# Side-chain swaps in an antibody Fv against YedF

The target is the putative sulfur carrier protein YedF from Salmonella typhi.

Target sequence: MKNIVPDYRLDMVGEPCPYPAVATLEAMPQLKKGEILEVVSDCPQSINNIPLDARNHGYTVLDIQQDGPTIRYLIQK

Starting Fv, with heavy (HC) and light (LC) chains each numbered sequentially: VH: EVQLVQSGAEVKKPGSSVKVSCKASGYTFTDYDMHWVRQAPGQGLEWIGEIKVRVVATKYNQKFKDRATLTVDKSTSTAYMELSSLRSEDTAVYYCARSEEEDGVTWFDVWGQGTLVTVSS VL: DIQMTQSPSSVSASVGDRVTITCKASQSVGNHLAWYQQKPGKSPKLLIYKASTLYSGVPSRFSDSGSGTDFTLTISSLQPEDFATYFCQQDYGRPITFGGGTKVEIK

All structures and binding effects described here are computed predictions, not laboratory measurements.

## Round 1: HC E50V+A57E+K59H+E101K

What follows from rearranging charges across CDR-H2 and CDR-H3?

Predicted binding is far weaker, and the starting design remains the parent. In it, HC E50 hydrogen-bonds to target Y8, while HC K59 lies against Y8 and bonds to the target D7 backbone. HC A57 and E101 only graze the target. The variant has no reliable placement, so no single swap can be blamed.

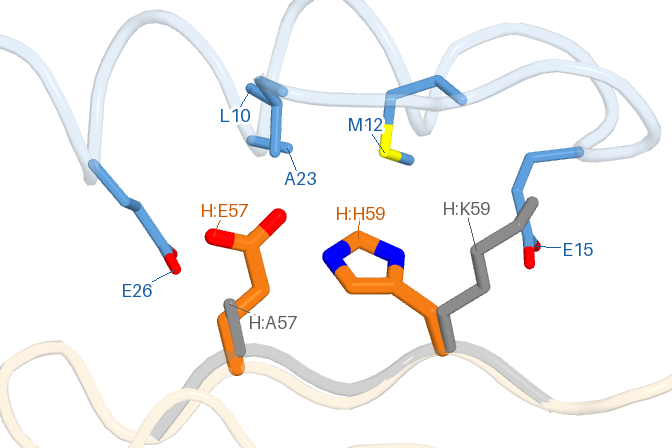
HC K59H+A57E, with the old binder overlaid on the new pose, showing old side chains in gray, new ones in orange and target L10, M12, E15, A23 and E26 in blue. These views use one predicted model apiece and draw its polar contacts as dashes; only those that persist from model to model count as bonds in the text.

## Round 2: HC R54S

How does serine compare with arginine in CDR-H2?

Computed binding goes up, and the swap is kept. Arginine only brushes target E26 and Q30, whereas serine hydrogen-bonds to Q30. A short polar group probably meets that amide more easily than a long, flexible one.

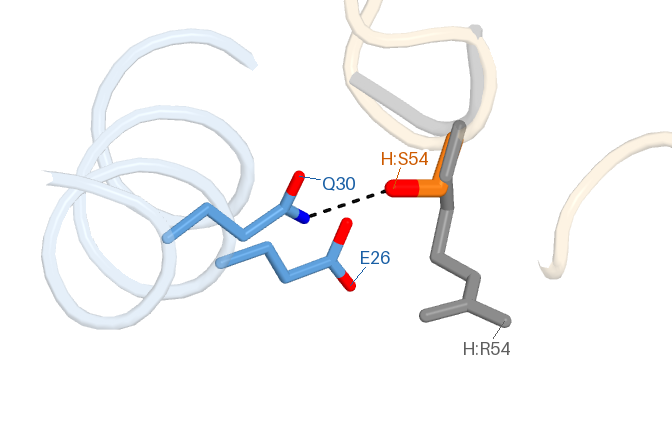
HC R54S beside target E26 and Q30.

## Round 3: HC V55W

What does a large aromatic ring do one position along?

It weakens predicted binding, so valine stays. Valine rests against target E26, A27 and Q30. Tryptophan trades E26 for Y8 and L31, and HC E101 gains a salt bridge to target K32. However, the hydrogen bonds from HC E50 to target Y8 and HC S54 to target Q30 disappear, suggesting that the ring displaces its polar neighbors.

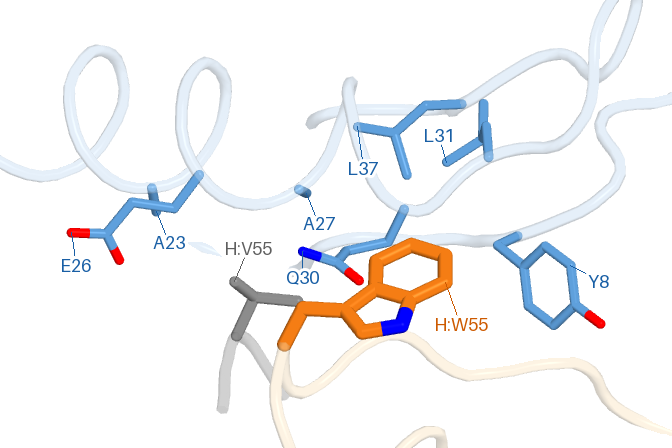
HC V55W among target Y8, E26, A27, Q30 and L31.

## Round 4: HC V56E+G104E and LC T53N

What comes of two new glutamates and a CDR-L2 asparagine?

Predicted binding is stronger, and all three swaps enter the parent. HC E104 keeps glycine's backbone hydrogen bond to target K32, while also leaning on that lysine and bonding to the target K33 backbone. HC 56 stays peripheral, and LC 53 makes no lasting contact. The glutamate beside two lysines is the likeliest contributor, though it is not introduced alone.

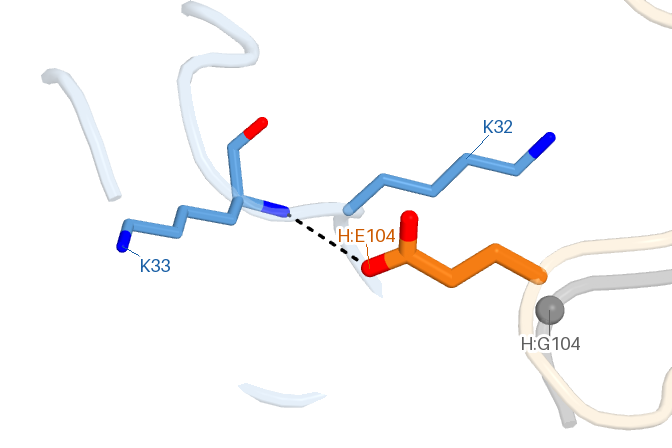
HC G104E beside target K32 and K33.

## Round 5: HC E50Y+T58Q+K59N+E101Y

How do tyrosines and amides fare in the heavy-chain loops?

Computed binding goes down sharply, and the parent stands. The swaps alter both HC E50 and K59 beside target Y8, as well as HC T58, whose backbone pairs with that of target R9. Disruption around Y8 is plausible, but the new pose is too uncertain to show it.

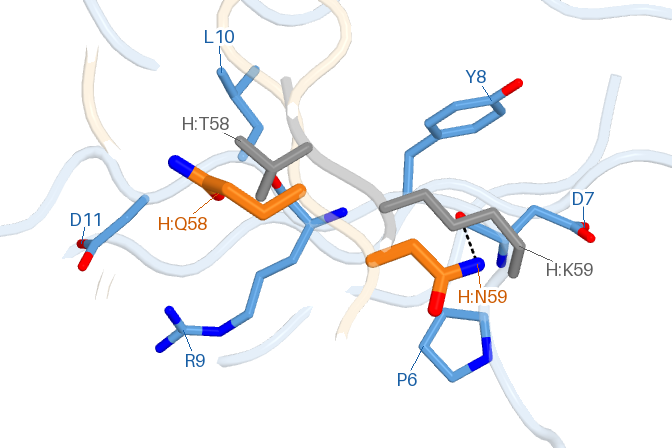
HC T58Q+K59N with target P6 through D11.

## Round 6: HC E104Q

Does the charge at this CDR-H3 position matter?

Predicted binding is essentially unchanged, and glutamate stays. Glutamine keeps the contacts with target K32 but loses the bond to K33. Elsewhere, HC E101 gains a salt bridge to target K32, and HC K52 loses its bond to target Q30. The charge seems dispensable, perhaps because other contacts compensate.

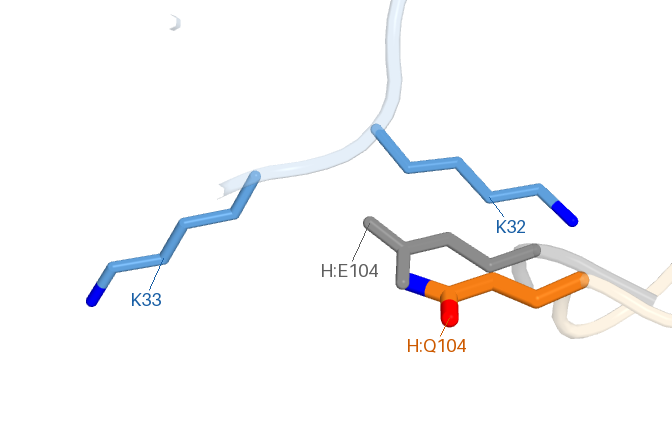
HC E104Q beside target K32 and K33.

## Round 7: HC E102I and LC Y55H+Y92K+R94P

What happens when CDR-H3, CDR-L2 and CDR-L3 change together?

Computed binding goes up, making this the parent. LC R94 sits near target K32, and proline removes that pairing of positive charges. None of the new residues holds a steady contact. HC K59 exchanges its bond to the target D7 backbone for a salt bridge with target E35, while HC V55 loses contact with target Q30. Reduced repulsion and the salt bridge may explain the gain, but the credit belongs to the group.

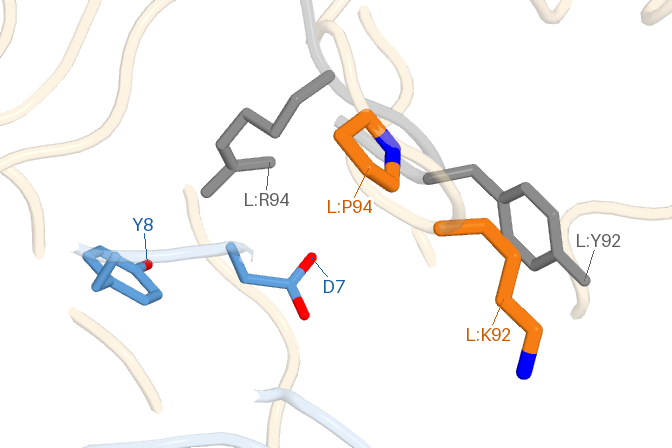
LC R94P+Y92K with target D7 and Y8.

## Round 8: HC Y32H+S54D+E101T and LC V29I

How does aspartate at HC 54 perform alongside three other swaps?

Predicted binding holds level, so the parent is retained. Like serine, aspartate is short and polar and hydrogen-bonds to target Q30. HC 101 still only skims target K32, and the other two sites stay out of contact. A new bond from HC T106 to target K32 brings no net benefit.

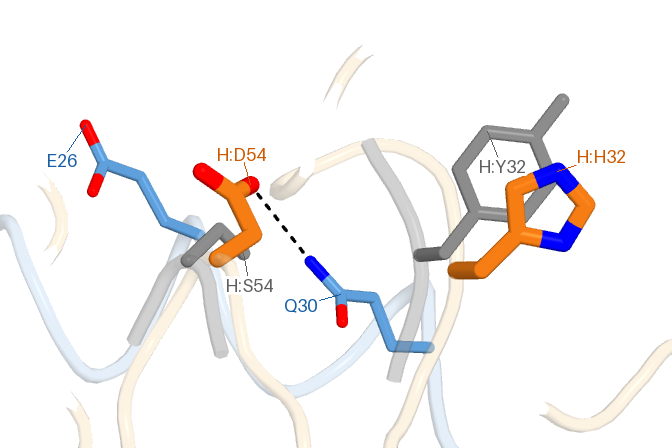
HC S54D+Y32H with target E26 and Q30.

## Round 9: HC S54G and LC V29I+N53T

And what about glycine there, with two light-chain swaps?

This set gives weaker predicted binding and is dropped. Glycine has no hydroxyl, so the bond to target Q30 vanishes. Neither LC position engages the target before or after, which makes the missing bond the likeliest cause.

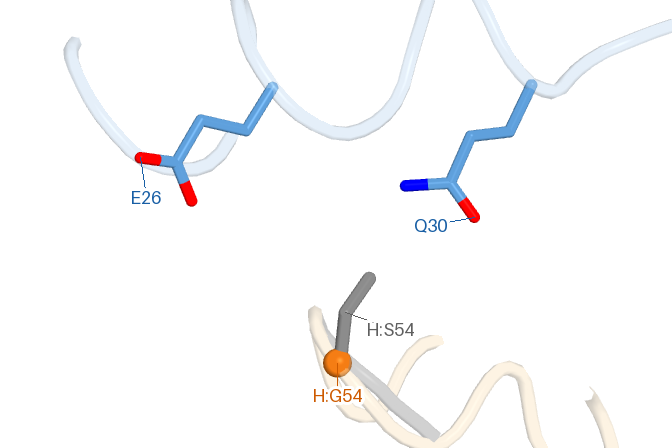
HC S54G beside target E26 and Q30.

## Round 10: HC K52T

What is the effect of trading a CDR-H2 lysine for threonine?

Computed binding goes down steeply, and lysine stays. Its long chain lies against target Y8 and Q30, and it hydrogen-bonds to the Q30 backbone. Threonine scarcely reaches either residue, and HC E104 also loses its bond to target K33. A new salt bridge from HC K59 to target D7 does not make up for this. Reach appears essential at HC 52.

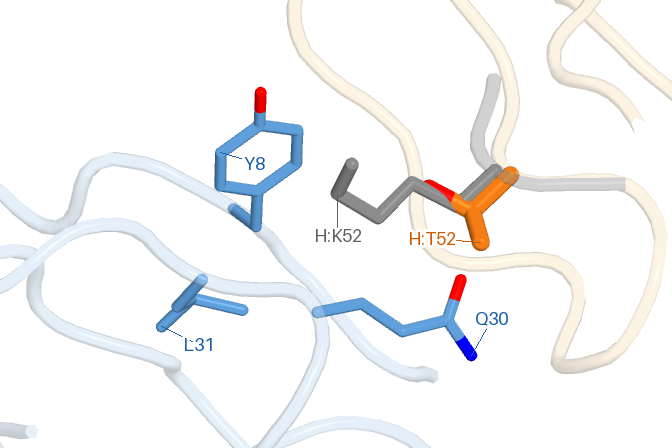
HC K52T with target Y8, Q30 and L31.

## Round 11: HC E50V+K52M+A57E+T58M

How does CDR-H2 respond to mostly hydrophobic replacements?

Predicted binding is much weaker, leaving the parent in place. Valine and methionine cannot supply the side-chain hydrogen bonds of HC E50 and K52 to target Y8 and Q30. HC A57E also puts a charge where alanine borders target L10 and L37. These are possible causes only, since no dependable pose emerges.

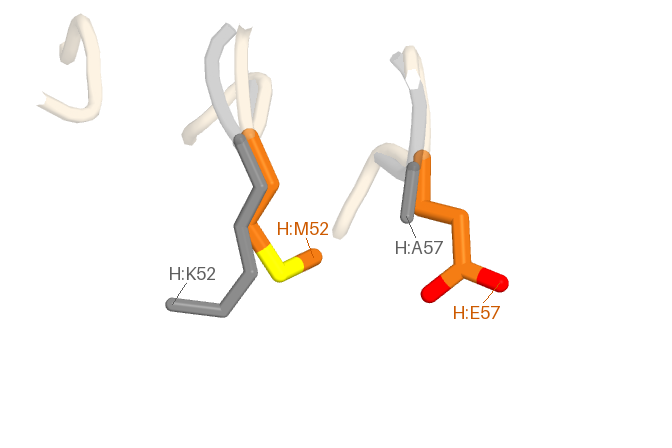
HC K52M+A57E, with the old binder overlaid on the new pose.

## Round 12: LC P95S

What does replacing a CDR-L3 proline with serine do?

Computed binding goes up slightly, and the swap is carried forward. Neither residue makes a lasting contact with the target, so contacts do not explain the gain.

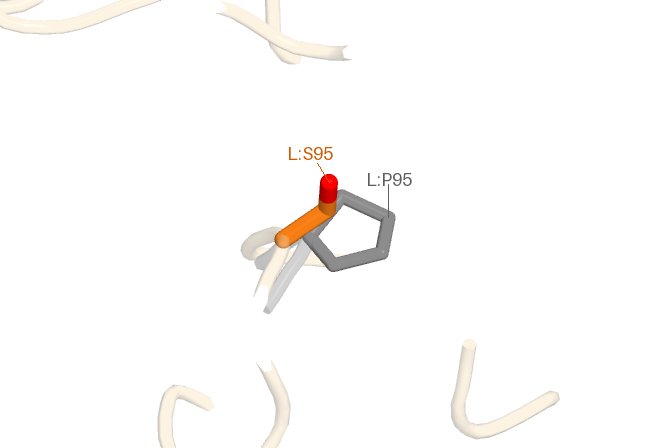
The site of LC P95S.

## Round 13: HC E56V+E101I and LC G30S+N53S

What if two glutamates turn hydrophobic while the light chain gains serines?

Predicted binding is weaker, and none of the swaps is kept. HC 101 moves from grazing target K32 to resting on Q30, while HC E104 loses its bond to target K33. HC 56 still just brushes target R9 and L10, and the LC sites remain uninvolved. The lost bond may contribute, although round 6 tolerates that loss.

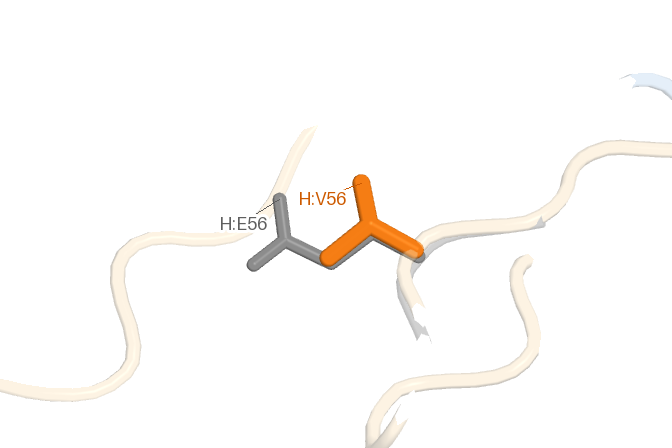
The site of HC E56V.

## Round 14: HC S54R+E56V and LC K92L+P94R

What results from restoring three starting residues and adding a leucine?

Computed binding stays about the same, and so the parent stands. HC 54 gives up its bond to target Q30, but LC R94 now lies against target V5 and bonds to the P6 backbone. Contacts at HC 56 and LC 92 are unchanged. Loss and gain may cancel, and arginine's effect at LC 94 seems to depend on its surroundings.

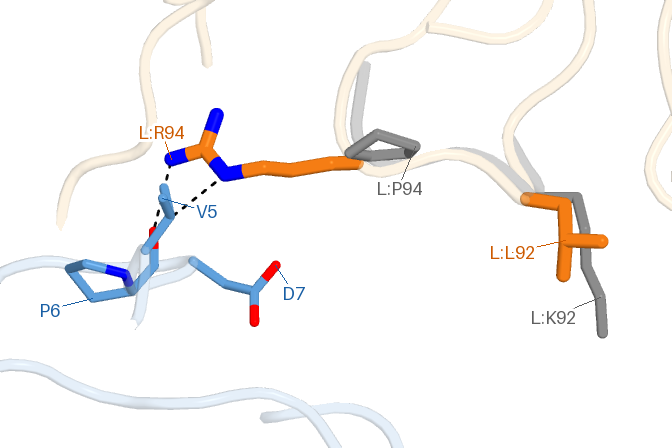
LC P94R+K92L with target V5, P6 and D7.

## Round 15: HC K52E+A57F+K59V+E101Y

How does the heavy chain fare with two fewer lysines and two more aromatic rings?

Predicted binding is far weaker, and the set is discarded. In the parent, HC K52 engages target Y8 and Q30, and HC K59 pairs with target E35. The variant cannot be placed with confidence. Losing HC K52 is costly by itself in round 10, but its share here is unknown.

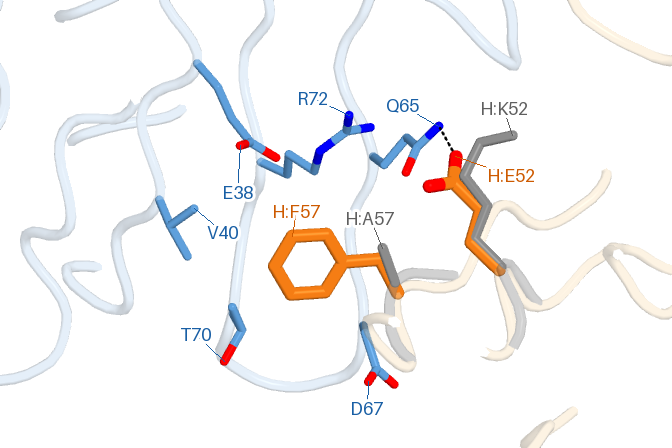
HC A57F+K52E, with the old binder overlaid on the new pose, near target E38, V40, Q65, D67, T70 and R72.

## What YedF wants from a binder

The best design comes from round 12, with far stronger predicted binding than the start and a confidently modelled interface. It carries HC R54S+V56E+E102I+G104E and LC T53N+Y55H+Y92K+R94P+P95S.

Final sequence: VH: EVQLVQSGAEVKKPGSSVKVSCKASGYTFTDYDMHWVRQAPGQGLEWIGEIKVSVEATKYNQKFKDRATLTVDKSTSTAYMELSSLRSEDTAVYYCARSEEIDEVTWFDVWGQGTLVTVSS VL: DIQMTQSPSSVSASVGDRVTITCKASQSVGNHLAWYQQKPGKSPKLLIYKASNLHSGVPSRFSDSGSGTDFTLTISSLQPEDFATYFCQQDKGPSITFGGGTKVEIK

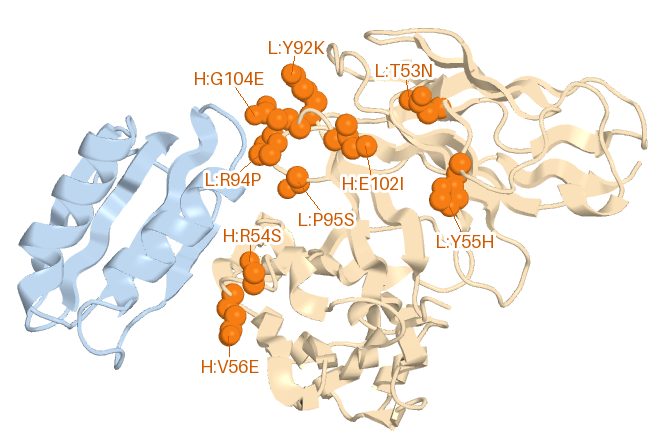
The final complex, with the target pale blue, the binder pale orange and side chains that differ from the start as orange spheres.

The predictions favor an interface carried by CDR-H2. Lysine at HC 52, spanning target Y8 and Q30, has the clearest support. HC 54 suits a short polar partner for target Q30, and HC 55 a compact hydrophobic residue against the target helix at E26 and A27. HC E50 bonds to target Y8, HC T58 pairs backbones with target R9, and HC K59 bridges to target E35, though these three are only changed in groups.

At target K32 and K33, the predictions accept glutamate or glutamine at HC 104, with LC D91 supplying a salt bridge to K32. They disfavor shortening HC 52, crowding HC 55, replacing several central CDR-H2 residues at once and, more tentatively, placing positive charge beside target K32.